Q: A tryptophan sits in a loop at the edge of the binding site on this target, a STAS/SEC14 domain-containing protein from unclassified Bacterioplanoides. What else is there?

The target sequence: MIDYLPISQGNALAFRIRGTVSLEQEQHWISELQKVIDEEGKLRMMVILEEDAQWGIKAGIEDLKFALKHSKEFEKIAIVSNSQVMKWLVSIDDFFASFLNISEQHFLPEQQAEAWQWVQQ

The starting 70-residue minibinder: NNLSHLSEEDFKKEVRRKFIELMRRAMVDARREIKARGGNLSKDEIIDIVIESLLKALDELDDFVDELAQ

Predicted starting complex, target first:
């Protein structure tokens, strides 16, 4: 499940992810992100990952393809997750870090307000 | 049915193995393309070549996942 959070405004969007993201849910999410990129030119995001958040295999492939296609349009990504989820994400980020010019920061759940302030800076 | 289906854990393991293989091959292909263009490339052109190679590899992975699921 991907919940669009009401604090979202302009090109700064906030989402909460819980459970497994299906291919259908990912494709819908991507279409919403594409609309903001088309309208605003750039995108900033806070993504709150609940403890059970994960992507289905096909959804994860689509997520990576979207990130690669639009790497120049992502200005800032704040990932809010507990330390266990963050360890998994760092492994993937290391592989792509040299190819993507995306400003990305990781925050703990108690730092959500700080993450949102950073995304808007 | 092992001929048409793997356990969820084995399926994920095979996809991860293939992902790593395809990412390594994409980087080799990107380096070859950069070299073939004679080395007078901007930073943006180099990044675009790498991205295109990675996107092609992800398309191949997507096909592999479909084949493995049959």

A: Besides that residue, Trp55, the site is mostly helical. One stretch mixes greasy Ile57, Ile61, Leu64 and Leu68 with Lys58, Lys65, Lys69 and Lys72. Another offers aromatic Trp88, Phe95, Phe96 and Phe99. All structures and binding changes here are computed predictions, not measurements.

Q: Each mutant alters the best design so far, initially the starting binder. Its Leu55 rests on target Lys65, Leu68 and Lys69, Asp59 pairs with target Lys65, and Val65 meets target Ile57 and Lys58. What is the expected affinity change for p.Leu55Phe, p.Asp59Glu and p.Val65Ala?

A: A large decrease. Phe55 misses target Lys69, Glu59 loses the salt bridge, and Ala65 only grazes the target. Any of these losses could contribute.

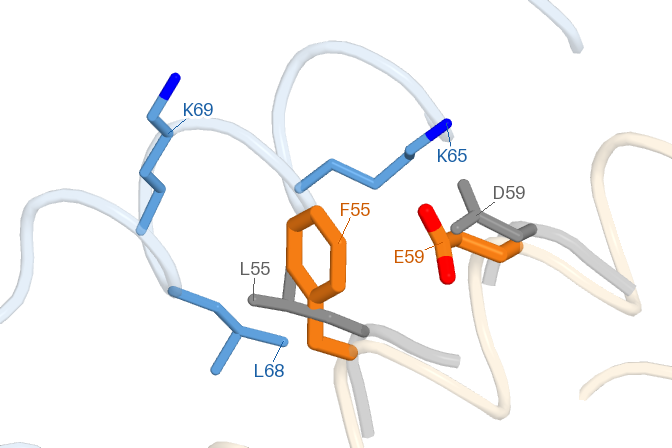
Binder p.Leu55Phe and p.Asp59Glu beside target Lys65, Leu68 and Lys69, with old side chains gray, new ones orange and target residues blue. Each close-up shows one of several predicted models, with close polar atoms joined by dashes; some don't hold up in repeat predictions, and the text doesn't count them.

Q: Binder Ile47 brushes target Phe99, and Leu61 lies against target Ile61. Would p.Ile47Leu and p.Leu61Ile strengthen the grip?

A: No, predicted binding stays roughly level. Leu47 reaches target Leu100, and the new isoleucine keeps the old contact. Both swaps preserve size and greasiness, which probably explains it.

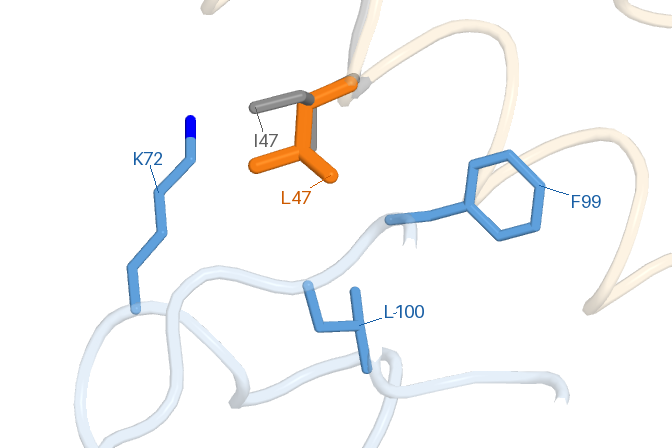
Binder p.Ile47Leu near target Lys72, Phe99 and Leu100.

Q: Binder Val50 touches target Phe99, Ile51 touches target Leu68, and Asp66 pairs with target Lys58. With p.Val50Leu, p.Ile51Ser and p.Asp66Trp, do we lose affinity?

A: No, modelled affinity is kept. Leu50 holds its contact, Ser51 makes only light ones, and Trp66 has no steady partner. A new salt bridge from binder Asp62 to target Lys65 may compensate.

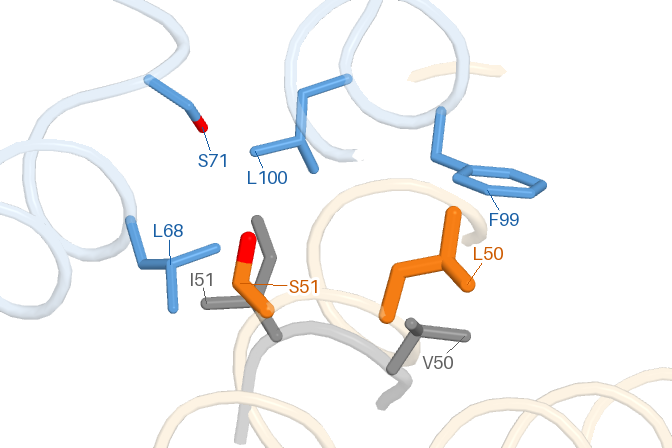
Binder p.Ile51Ser and p.Val50Leu with target Leu68, Ser71, Phe99 and Leu100.

Q: Binder Asp44 skims target Lys72, and Leu54 rests on target Leu68. Choose a label for p.Asp44Phe with p.Leu54Val: beneficial, detrimental or neutral.

A: Neutral, by prediction. Phe44 finds no lasting contact, while the smaller Val54 still reaches target Leu68. Neither original side chain seems essential.

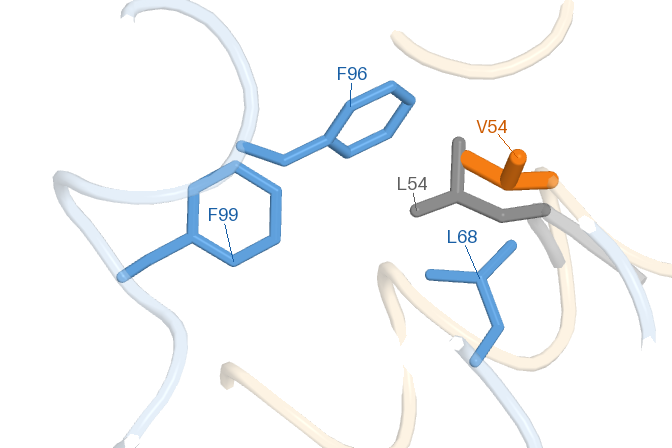
Binder p.Leu54Val near target Leu68, Phe96 and Phe99.

Q: Binder Lys13 and Lys18 have no steady target contact. What are p.Lys13Arg and p.Lys18Arg likely to do to binding?

A: Likely nothing, in the model. The arginines keep the positive charge and also stay clear of the target.

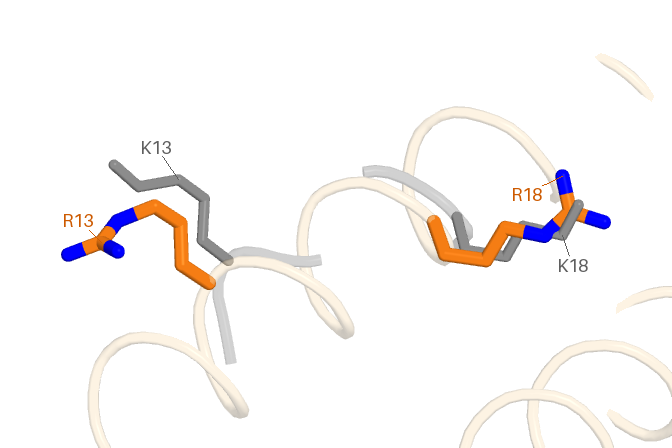
Binder p.Lys13Arg and p.Lys18Arg, with no target residue close enough to draw.

Q: Binder Met23 meets target Phe95, Ile51 meets target Leu68, and Leu58 meets target Leu64 and Lys65. What's the verdict on p.Met23Phe, p.Ile51Trp and p.Leu58Trp?

A: Very unfavourable, with much weaker predicted binding and no reliable placement on the target. Adding these bulky rings together may overcrowd the interface.

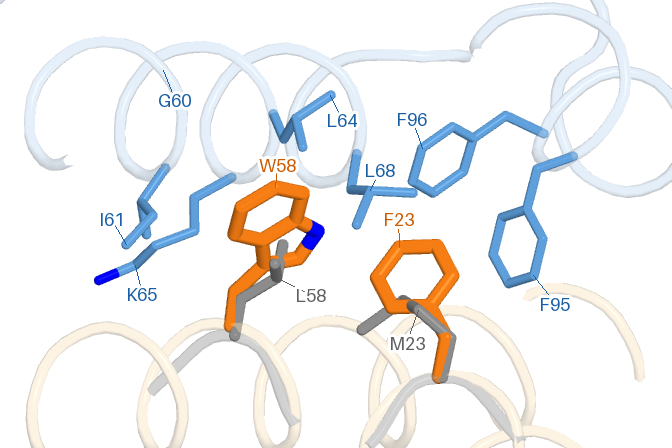
Binder p.Leu58Trp and p.Met23Phe, overlaid on the earlier pose, near target Leu64, Lys65, Phe95 and Phe96.

Q: Binder Phe19 lies on target Leu64 and Phe96, Asp44 skims target Lys72, and Asp62 pairs with target Lys58. How is affinity expected to change with p.Phe19Ile, p.Asp44Gln and p.Asp62Glu?

A: It decreases. Ile19 loses steady contact, while Gln44 settles against target Lys72. Binder Glu62 switches to target Lys65 and touches target Ile61, but nears the target's own Glu62. Lost aromatic packing or charge repulsion could be responsible.

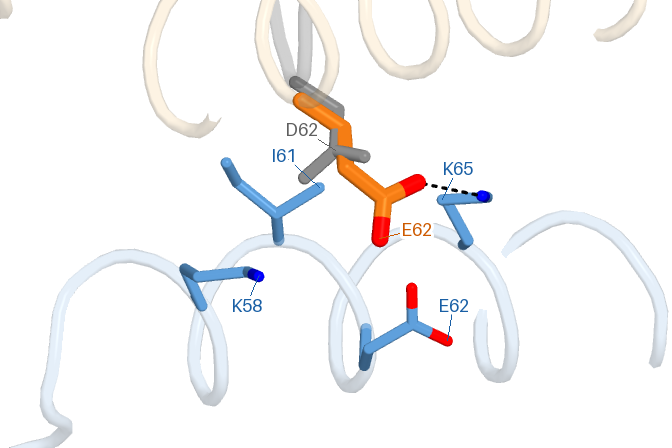
Binder p.Asp62Glu among target Lys58, Ile61, Glu62 and Lys65.

Q: Binder Asp62 and Asp66 pair with target Lys58, and Val65 touches both it and target Ile57. Would p.Asp62Glu, p.Val65Ala and p.Asp66Asn tighten the grip?

A: No, the modelled grip weakens greatly. Both salt bridges to target Lys58 go, as the glutamate again turns to target Lys65, and Ala65 hardly reaches target Ile57. That alanine has now featured in two large drops, making it a suspect.

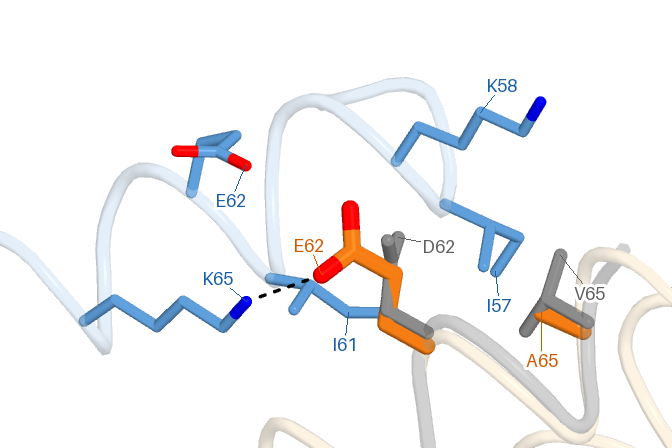
Binder p.Asp62Glu and p.Val65Ala with target Ile57, Lys58, Ile61, Glu62 and Lys65.

Q: Binder Val15 and Val65 share target Ile57, while Val65 and Asp66 share target Lys58. Do p.Val15Trp, p.Val65Tyr and p.Asp66Gln cost affinity?

A: Yes, predicted affinity falls sharply. Both rings keep the valines' partners, Trp15 adds target Ile61, and Gln66 loses the salt bridge. That bridge was expendable earlier, so the contacts don't explain the drop; the rings may fit poorly.

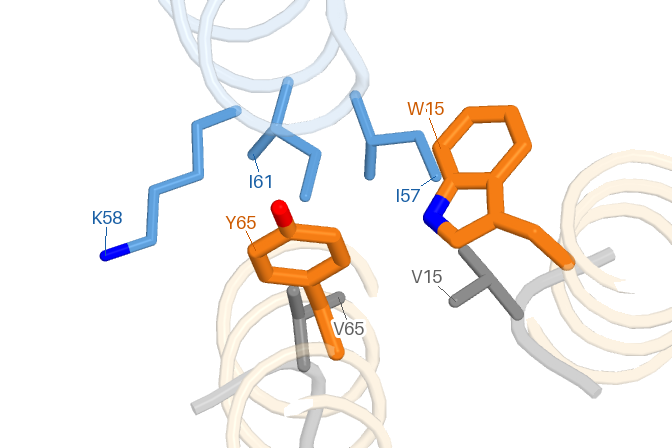
Binder p.Val65Tyr and p.Val15Trp around target Ile57, Lys58 and Ile61.

Q: Binder Leu54 touches target Leu68, Leu55 spans target Lys65, Leu68 and Lys69, and Leu61 touches target Ile61. Which label fits p.Leu54Ser, p.Leu55Tyr and p.Leu61Phe?

A: Strongly detrimental, by prediction, with no dependable pose. A ring at binder position 55 has accompanied a large drop before, though the other mutations may share the blame.

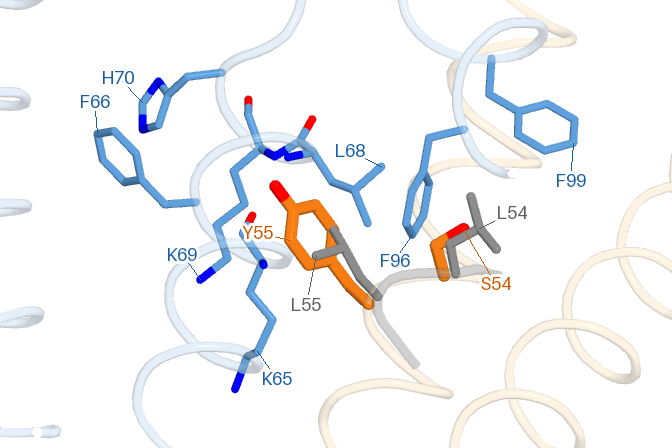
Binder p.Leu55Tyr and p.Leu54Ser, overlaid on the earlier pose, near target Lys65, Leu68, Lys69 and Phe99.

Q: Binder Lys12 grazes target Ile57, Asp44 grazes target Lys72, and Asp62 pairs with target Lys58. What are p.Lys12Gln, p.Asp44Asn and p.Asp62Glu likely to do?

A: Likely nothing to computed binding. Gln12 still grazes, Asn44 drifts clear, and the glutamate pairs with target Lys65 despite nearby target Glu62. Since it is tolerated here, p.Phe19Ile and p.Val65Ala look likelier causes of its earlier poor showings.

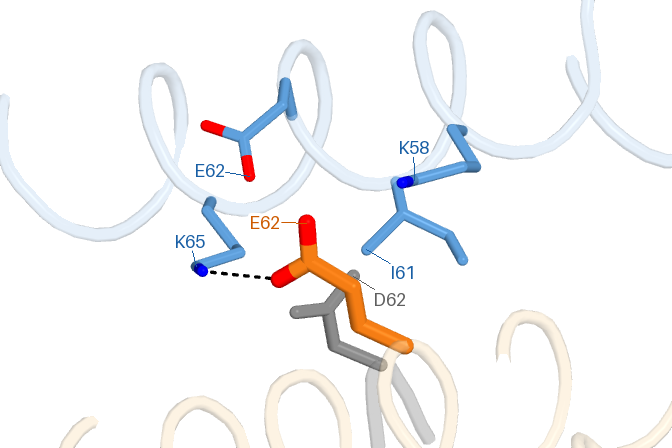
Binder p.Asp62Glu beside target Lys58, Ile61, Glu62 and Lys65.

Q: Binder Met27 rests on target Phe99, and Asp62 pairs with target Lys58. What's the verdict on p.Met27Glu and p.Asp62Thr?

A: Neutral, with predicted binding about unchanged. Glu27 lies against target Phe95 and Phe96, near like-charged target Asp93, and Thr62 makes no salt bridge. Binder Ala30 and Arg31 gain contact with target Phe95, perhaps offsetting this.

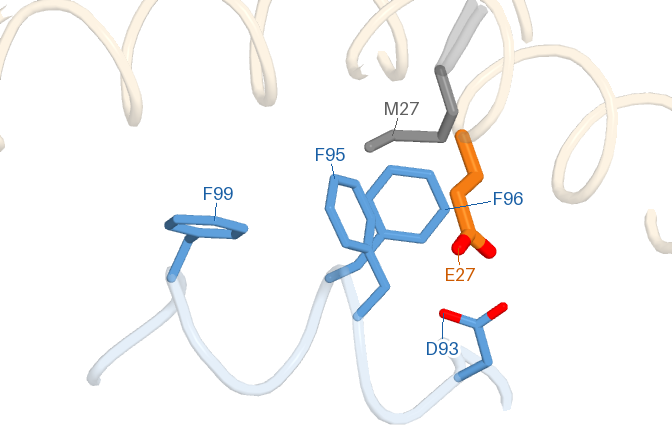
Binder p.Met27Glu with target Asp93, Phe95, Phe96 and Phe99.

Q: Binder Leu55, Leu58 and Leu61 cover target Ile61, Leu64, Lys65, Leu68 and Lys69. What affinity change is expected from p.Leu55Met, p.Leu58Glu and p.Leu61Ile?

A: A large decrease, and the pose is uncertain. The isoleucine was tolerated before, so suspicion falls on the others, particularly a charge placed against greasy target Leu64.

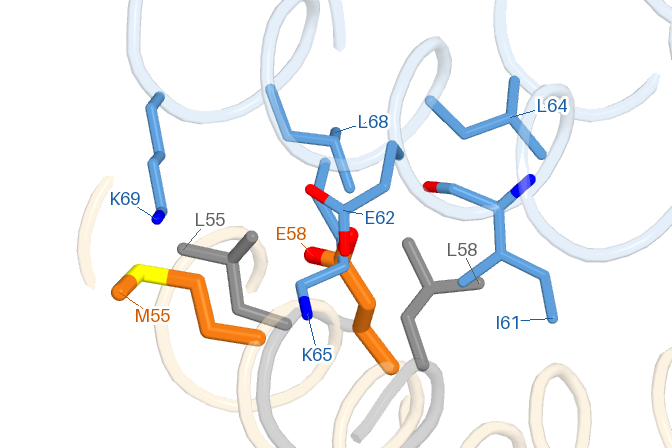
Binder p.Leu58Glu and p.Leu55Met, overlaid on the earlier pose, near target Leu64, Lys65, Leu68 and Lys69.

Q: Binder Phe11 sits against target Ile57, which Lys12 only brushes. Would p.Phe11Met and p.Lys12Arg strengthen the grip?

A: Yes, predicted binding strengthens, and this becomes the best design so far. Met11 touches lightly, while Arg12 lies along target Ile57 and hydrogen-bonds to the backbone of target Trp55. Arginine's reach and hydrogen-bond donors plausibly suit that loop, though the mutations aren't tested separately.

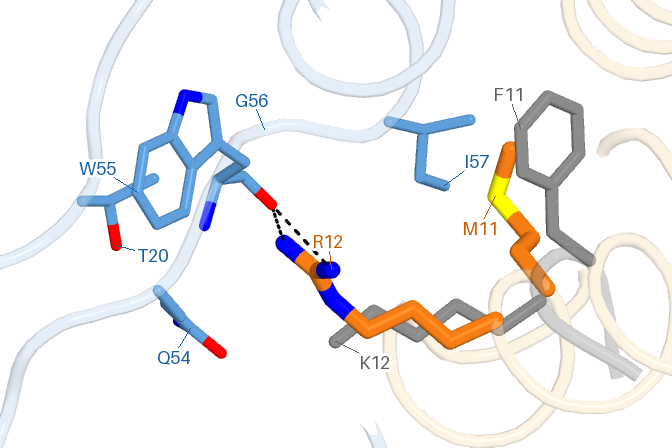
Binder p.Lys12Arg and p.Phe11Met near target Thr20, Gln54, Trp55, Gly56 and Ile57.

Q: In that design, Leu55 and Leu58 cover target Leu64, Lys65, Leu68 and Lys69, and Asp62 bridges target Lys58 and Lys65. With p.Leu55Ile, p.Leu58Glu and p.Asp62Tyr, do we lose affinity?

A: Yes, modelled affinity falls steeply, with no trustworthy pose. Burying Glu58 is again a plausible cause, but reshaping position 55 and removing the aspartate could contribute.

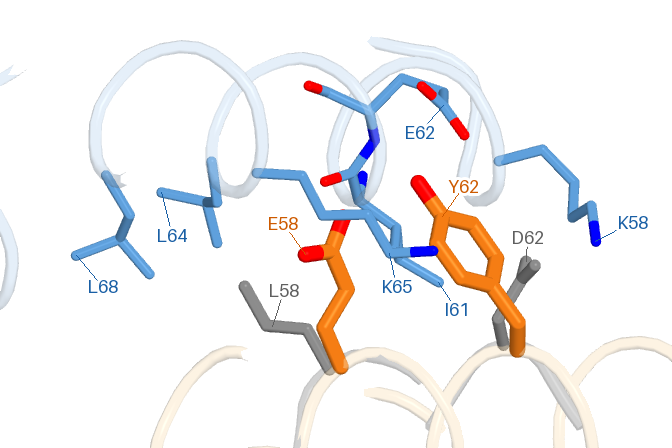
Binder p.Leu58Glu and p.Asp62Tyr, overlaid on the earlier pose, near target Lys58, Ile61, Leu64 and Lys65.

Q: Binder Ile20 and Glu67 lack steady target contacts. Are p.Ile20Val and p.Glu67Arg beneficial, detrimental or neutral?

A: Neutral, as predicted binding goes. Neither replacement engages the target, which probably explains why even a charge reversal matters little.

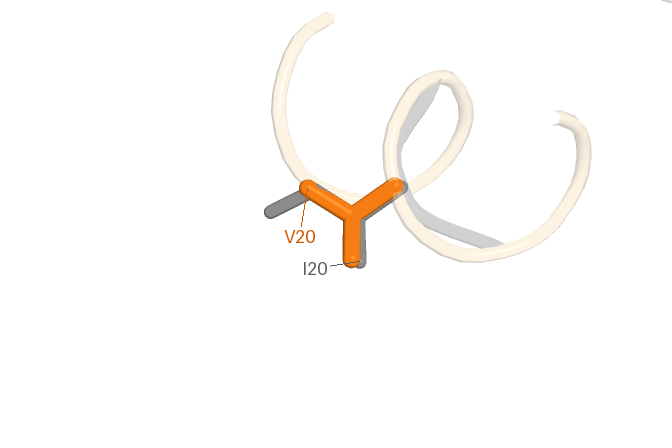
Binder p.Ile20Val, with no target residue near enough to draw.

Q: Binder Val50 touches target Phe99, Ser53 has no steady partner, and Leu54 touches target Leu68. What are p.Val50Lys, p.Ser53His and p.Leu54Ser likely to do to binding?

A: Likely enhance it, in the model, making this the best design so far. Lys50 lies on target Phe99, as its long hydrocarbon stem allows. His53 stays clear, Ser54 touches only lightly, and binder Asp62 gains contact with target Ile61. These contacts don't clearly explain the gain, but Ser54 was probably not the main trouble in its earlier mutant.

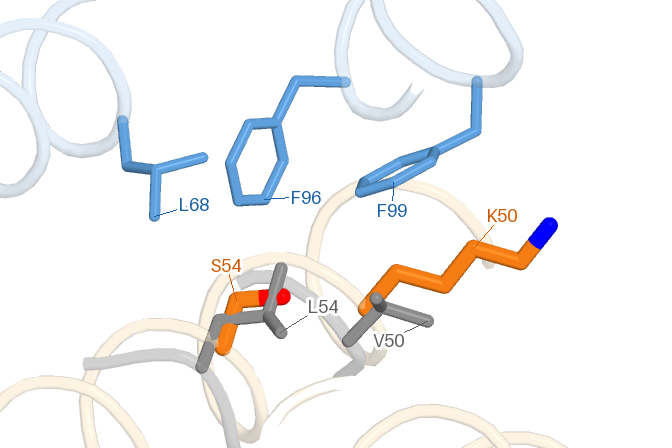
Binder p.Leu54Ser and p.Val50Lys near target Leu68, Phe96 and Phe99.

Q: Now binder Arg16 rests on target Trp88, Asp62 bridges target Lys58 and Lys65 while touching target Ile61, and Asp66 pairs with target Lys58. What's the verdict on p.Arg16Glu, p.Asp62Ser and p.Asp66Glu?

A: Unfavourable, with weaker predicted binding. Glu16 and Glu66 lose steady contact, and Ser62 offers only a hydrogen bond to target Lys65. Losing the salt bridges and the tryptophan contact together probably adds up.

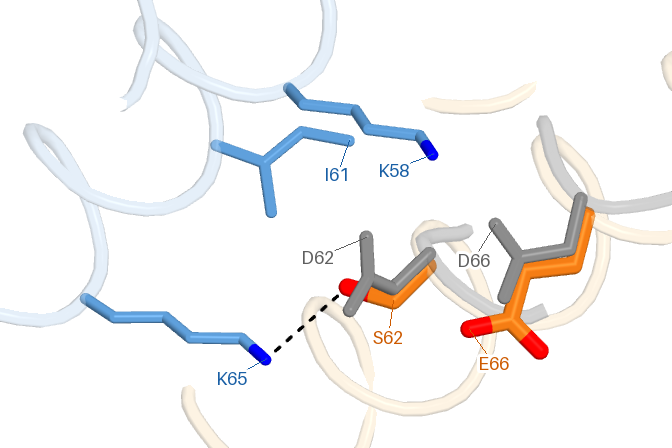
Binder p.Asp62Ser and p.Asp66Glu with target Lys58, Ile61 and Lys65.

Q: Which design is best overall?

A: The one carrying p.Phe11Met, p.Lys12Arg, p.Val50Lys, p.Ser53His and p.Leu54Ser. It is predicted to bind better than the start, with a confidently modelled interface.

Its sequence: NNLSHLSEEDMRKEVRRKFIELMRRAMVDARREIKARGGNLSKDEIIDIKIEHSLKALDELDDFVDELAQ

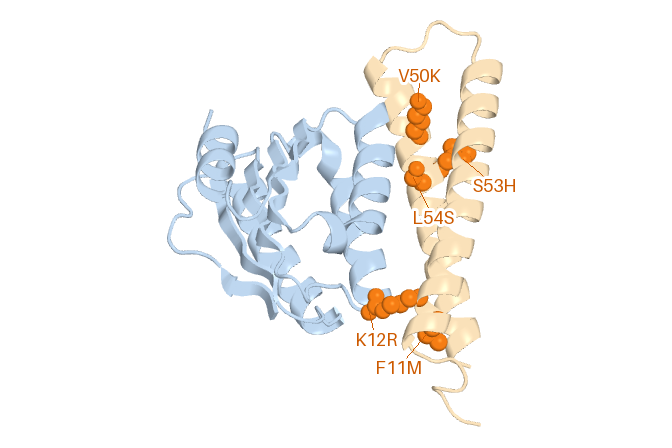
The final complex, with the target pale blue, the binder pale orange and side chains that differ from the start as orange spheres.

Q: What does this target want from a binder?

A: The predictions favor a nonpolar core of modest side chains on the binder's second helix: Leu55 and Leu58 against target Leu64, Leu68 and the lysine stems, Leu61 or isoleucine on target Ile61, and Val65 on target Ile57. Every mutant altering binder position 55, 58 or 65 fares much worse, though always with other mutations present.

On the first helix, the favored design has Arg12 at the backbone of target Trp55, Met11 and Val15 on target Ile57, and Arg16, Phe19, Met23 and Met27 along the target's aromatic patch. Binder aspartates 48, 59, 62 and 66 complement the target's lysines, although 62 and 66 can each be replaced in some mutants. Binder positions 50 and 54 accept polar side chains.

The predictions argue against crowding the core with rings, putting a charge at binder position 58, shrinking Val65 or Phe19, and removing both salt bridges to target Lys58 at once.